Interviewer: The target is a STAS/SEC14 domain-containing protein from Aliiglaciecola: MSYRITVKDNLLHLQYIGYVNGLQVMQVINDPGFLPNLKKVDRAIFDFSNTDEVDLSFEEVKSFGTLGMVESNFIDSLHIIIILSSEAGRARAQHYVDATGTGKWKFDLVLTMQEAMQCFEK

The starting design is a 74-residue minibinder: MTVEELREKVRELLEEAKANPDSLDTALPLIAELNDRVASNEEERESEAYQEFVQEVGAAIMQIFRARRRRRRR

How does it sit?

Designer: All structures and binding effects here are computed predictions, not measurements. The binder's second helix lays L28, I31, A32 and N35 along the target helix spanning K62 to N73. Its fourth helix sets Y50 and V54 against target F74 and V70, while I61, M62 and F65 gather around target M26.

Interviewer: The first candidate is N35L's pairing with a neighbour in the third helix, N35->L + R45->T. What happens?

Designer: Binder N35 rests against target M69 and V70 and hydrogen-bonds to N73, which binder R45 also touches. Predicted affinity decreases sharply, and no reliable pose emerges. Losing polar partners for target N73 may be responsible.

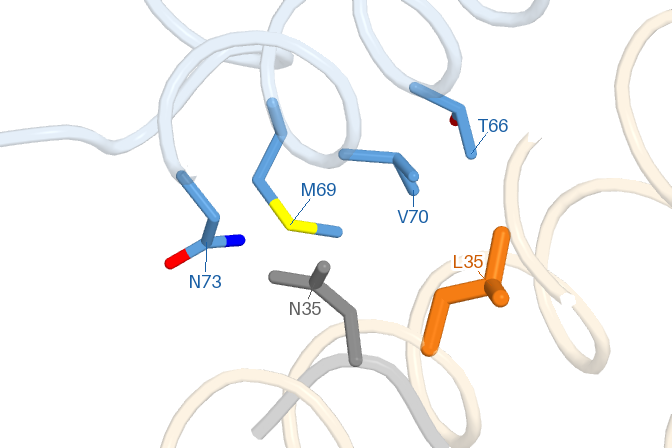
N35->L near target T66, M69, V70 and N73, with the old side chain gray, the new one orange and target residues blue. Throughout, dashed lines are the polar contacts of just the one model drawn; the text follows the consensus of the predictions, so the two can differ.

Interviewer: What about F65->W?

Designer: Binder F65 nestles among target G22, M26, E60 and F64. The candidate ranks far worse and cannot be placed with confidence. Tryptophan's larger ring may not fit there.

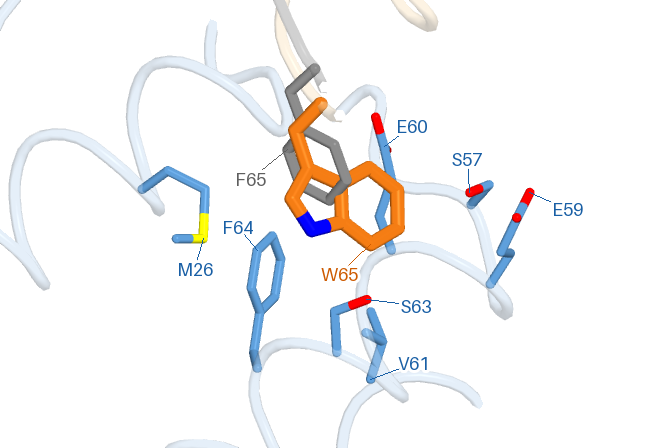
F65->W laid onto the earlier design's pose, near target M26, E60, S63 and F64.

Interviewer: And M62->L + R69->E?

Designer: In the fourth helix, M62 meets target M26, Q27 and N30, and R69 touches target N21. This is a much poorer predicted binder. With no trustworthy structure, the changes in shape and charge cannot be separated.

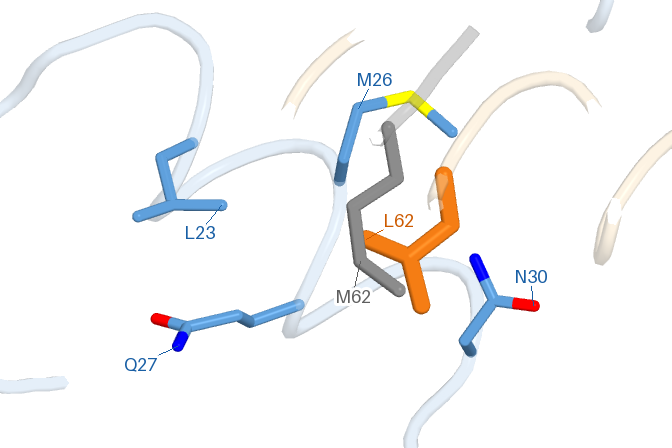
M62->L beside target L23, M26, Q27 and N30.

Interviewer: How does I31->M + R66->K fare?

Designer: Binder I31 leans on target T66, and binder R66 on target L23. The pair is predicted to bind worse. Both substitutions keep their chemical class, and the pose is too uncertain to explain the loss.

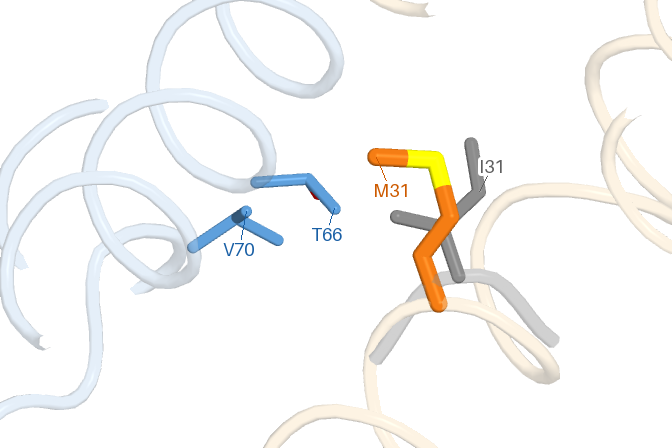
I31->M beside target T66 and V70.

Interviewer: What does M62->W do?

Designer: It replaces the methionine lying against target M26, Q27 and N30, and the candidate ranks worse. There is no dependable pose, but a bulky ring may be hard to accommodate against that helix.

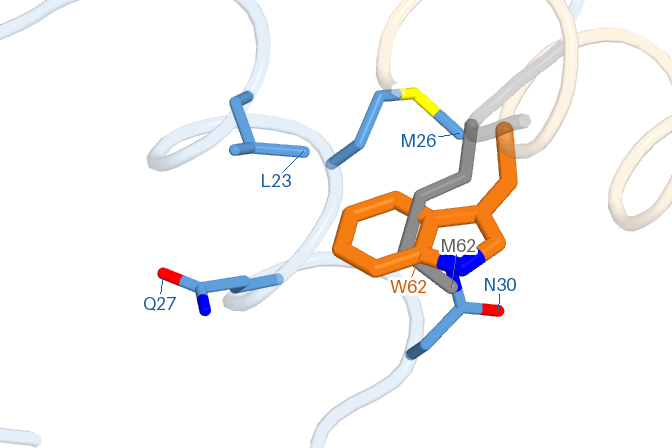
M62->W beside target L23, M26, Q27 and N30.

Interviewer: And M62->L alone?

Designer: Again the methionine against target M26, Q27 and N30 goes. Predicted affinity increases greatly, and this becomes the parent, the design that further substitutions build on. Leucine keeps those contacts, and binder F65 gains target L23. Leucine favors helices and is less flexible, so it probably fills the site at lower cost. This also implicates R69->E in the earlier pair's loss.

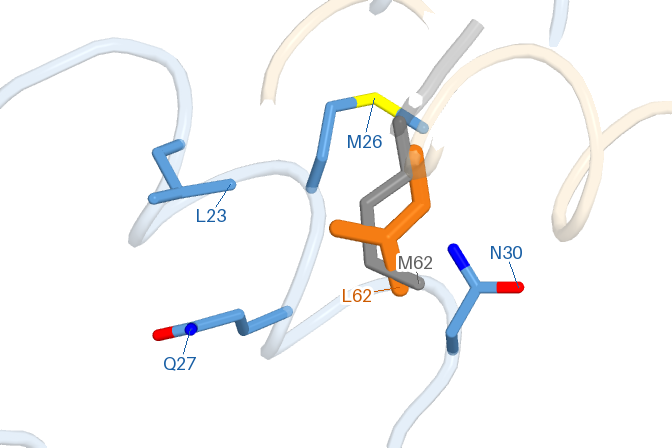
M62->L with target L23, M26, Q27 and N30.

Interviewer: What comes of L24->E + A39->R?

Designer: Both lie in the second helix, L24 grazing target S63 and A39 grazing target N73. By the model, the candidate is far less likely to bind, and its placement is unresolved. Such faint original contacts do not explain the drop.

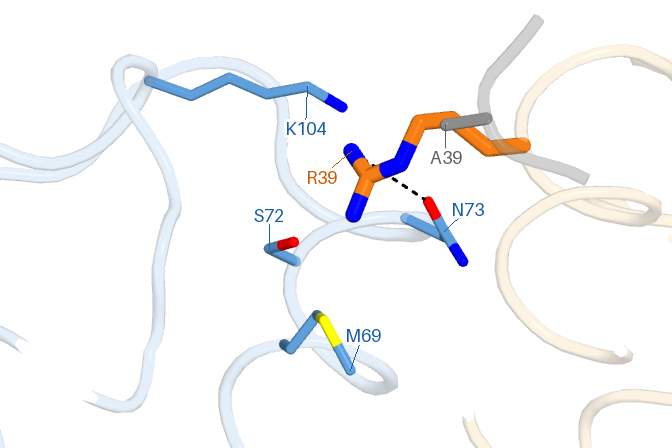
A39->R near target M69, S72, N73 and K104.

Interviewer: How does F65->W behave in this parent?

Designer: Here F65 touches target G22, L23, M26, E60, S63 and F64. The candidate ranks far worse, again without a reliable pose. Leucine at binder position 62 apparently does nothing to accommodate the larger ring.

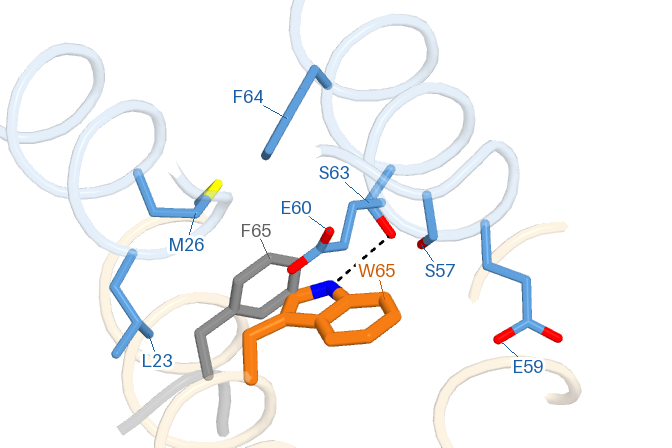
F65->W near target L23, M26, E60, S63 and F64.

Interviewer: What about L28->I + F65->H?

Designer: Binder L28 lies across target K62, S63 and T66, and F65 occupies the patch around target M26 and F64. Predicted affinity decreases steeply. Isoleucine retains only target K62. Histidine hydrogen-bonds to target S63 but loses G22, L23 and M26, and the binder's contacts with target N30 fall away. The new hydrogen bond probably cannot repay the lost nonpolar packing, though either substitution could contribute.

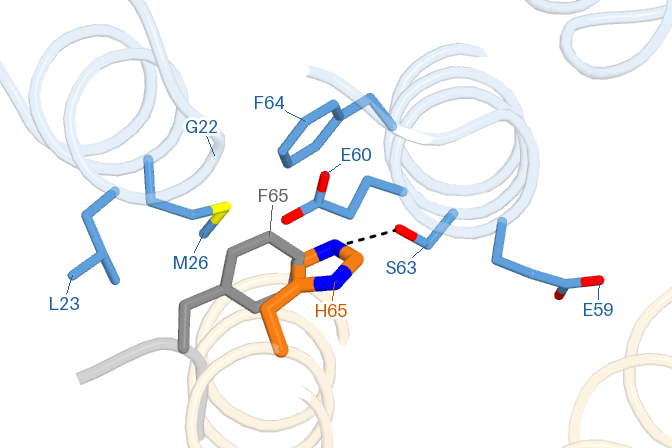
F65->H among target G22, L23, M26, E60, S63 and F64.

Interviewer: And L28->Q + F65->M?

Designer: These replace the same leucine by target T66 and the same ring by target M26. The result is a poorer predicted binder. Glutamine hydrogen-bonds to target T66, and methionine keeps most of the ring's neighbours. A flexible chain may fill that space less well than a flat ring, but the pair does not isolate this.

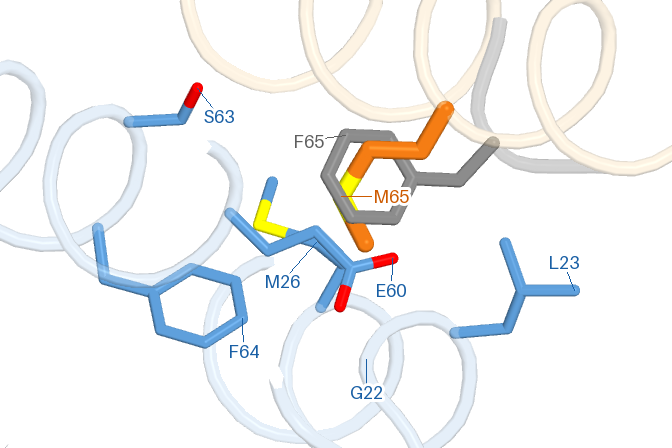
F65->M among target G22, L23, M26, E60, S63 and F64.

Interviewer: What happens with L28->Q + R69->D?

Designer: In the parent, L28 touches target K62, S63 and T66, and R69 touches target L23. This candidate is predicted to bind better, so both substitutions join L62 in the new parent. Q28 rests on target T66 and hydrogen-bonds to it, while D69 still meets target L23. An amide plausibly suits that polar stretch, and aspartate might help by tempering the binder's arginine-rich tail, although glutamate there appears harmful. Neither substitution can take the credit alone.

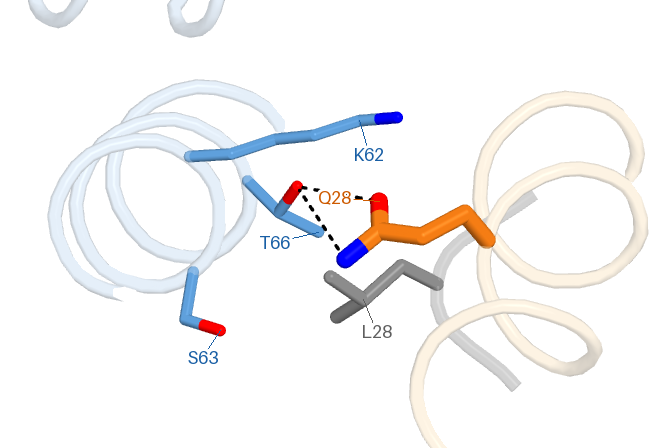
L28->Q beside target K62, S63 and T66.

Interviewer: How about L24->M + R45->N?

Designer: Binder L24 only brushes target S63. R45, in the third helix, lies against target N73, near the similarly charged target K104. The candidate ranks far worse, with no credible pose. Any relief of charge repulsion seems outweighed, perhaps by losing arginine's reach.

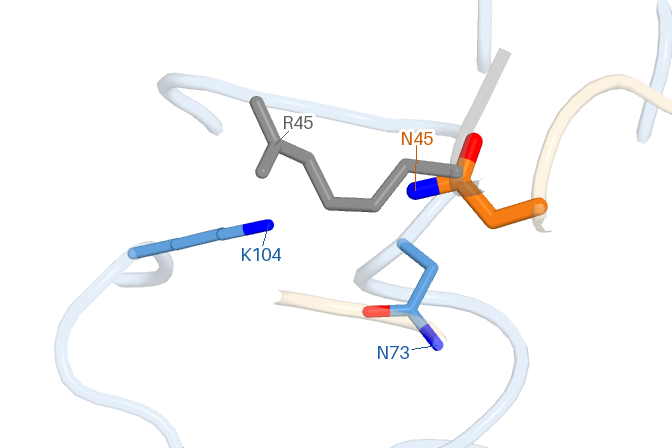
R45->N near target N73 and K104.

Interviewer: What does G58->R + R66->A give?

Designer: In the fourth helix, the backbone of G58 hydrogen-bonds to target N30, and R66 rests on target L23. Binding is much less likely, by the model. R58 reaches target L67 and hydrogen-bonds to the backbone of target I29, while A66 merely skims target M26. Binder I31 also trades target T66 for M69. Added bulk may shift the binder while alanine gives up useful packing.

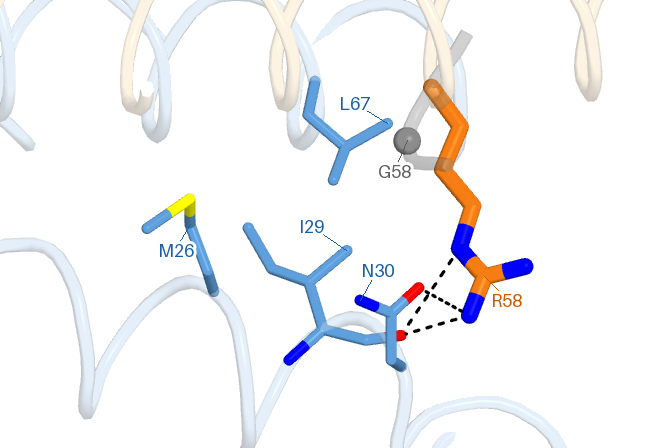
G58->R near target M26, I29, N30 and L67.

Interviewer: And A32->E + F65->W?

Designer: Binder A32 scarcely reaches target M69, while F65 sits among target G22, L23, M26, E60 and F64. The pair is predicted to bind far worse. E32 now lies against target M69. Tryptophan turns toward target E59, E60 and S63, hydrogen-bonding to the serine but leaving the nonpolar patch. That suggests a poor fit, consistent with tryptophan's losses alone, though glutamate may contribute.

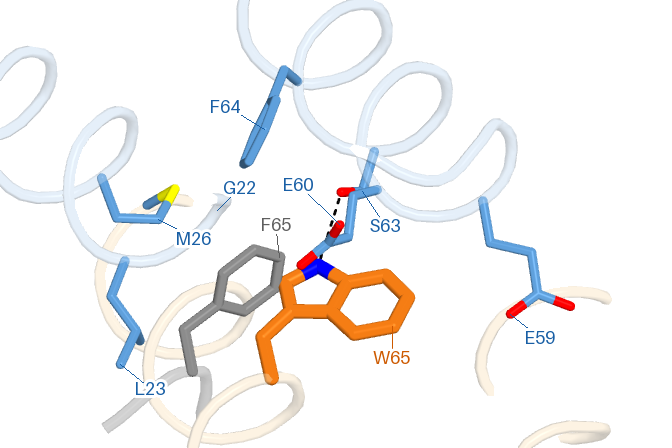
F65->W among target G22, L23, M26, E59, E60, S63 and F64.

Interviewer: What about G58->R alone?

Designer: Glycine's contact is its backbone hydrogen bond to target N30. Predicted affinity decreases. Arginine keeps that bond, touches target I29 and L35, and forms a salt bridge with target E71. However, binder V38 loses target N73, and binder Y50 loses its hydrogen bond to the backbone of target V70. The local gains seem to cost fit elsewhere. The drop is smaller than with R66->A included, suggesting that R66 is useful.

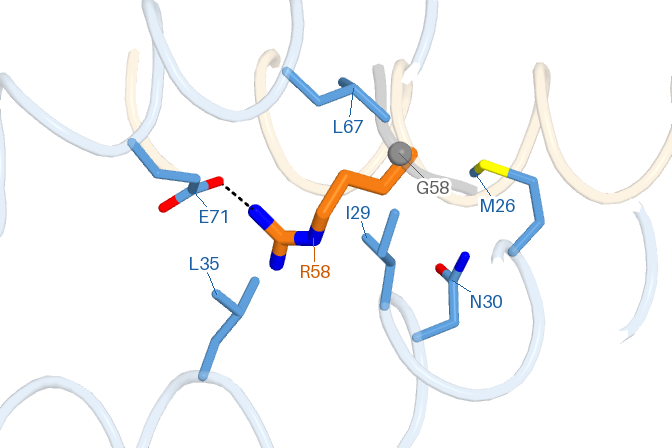
G58->R near target I29, N30, L35, L67 and E71.

Interviewer: And R45->N alone?

Designer: It removes the arginine against target N73 and near K104. The candidate ranks far worse, so this substitution is damaging even without L24->M. Asparagine hardly reaches target N73 and F74, binder V38 loses target N73, and binder Y50 no longer presses against target V70. Arginine's length probably helps seat this end of the interface.

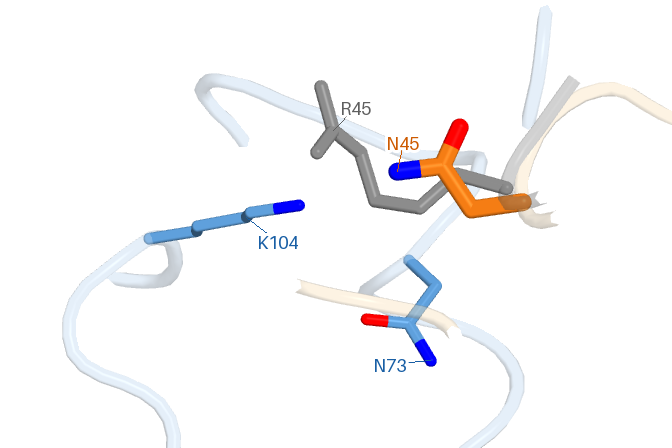
R45->N beside target N73 and K104.

Interviewer: Which design ranks best overall?

Designer: The one carrying L28->Q + M62->L + R69->D, a far better predicted binder than the start, with a confidently modelled interface: MTVEELREKVRELLEEAKANPDSLDTAQPLIAELNDRVASNEEERESEAYQEFVQEVGAAILQIFRARDRRRRR

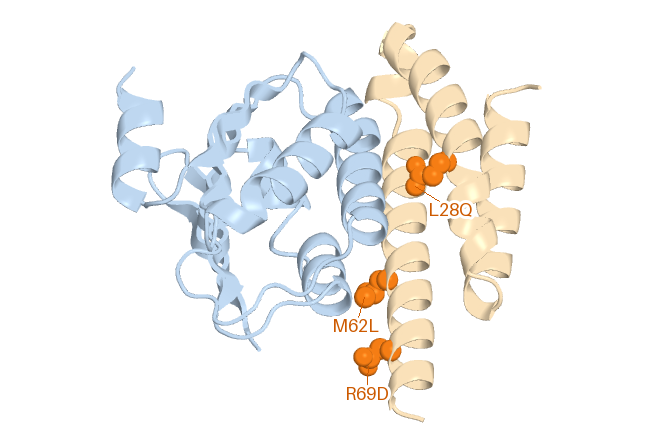
The final complex, with the target pale blue, the binder pale orange and side chains that differ from the start as orange spheres.

Interviewer: What does this target want from a binder?

Designer: The predictions favor closely fitted nonpolar side chains around target M26. That means leucine at binder position 62, in preference to methionine or tryptophan, and phenylalanine at 65, where every candidate with a replacement ranks worse. Binder I61, V54 and Y50 extend the packing across target L67, V70 and F74, though no substitution tests them.

Along the polar edge, they favor binder Q28 against target T66, supported only in combination with binder D69. They also favor keeping binder N35 and the long R45 against target N73, the small G58 by target N30, and R66 on target L23. They disfavor tryptophan at binder positions 62 and 65, arginine at 58, asparagine at 45 and probably glutamate at 69. An extra hydrogen bond or salt bridge seems a poor trade when it unsettles the packing around target M26 or N73.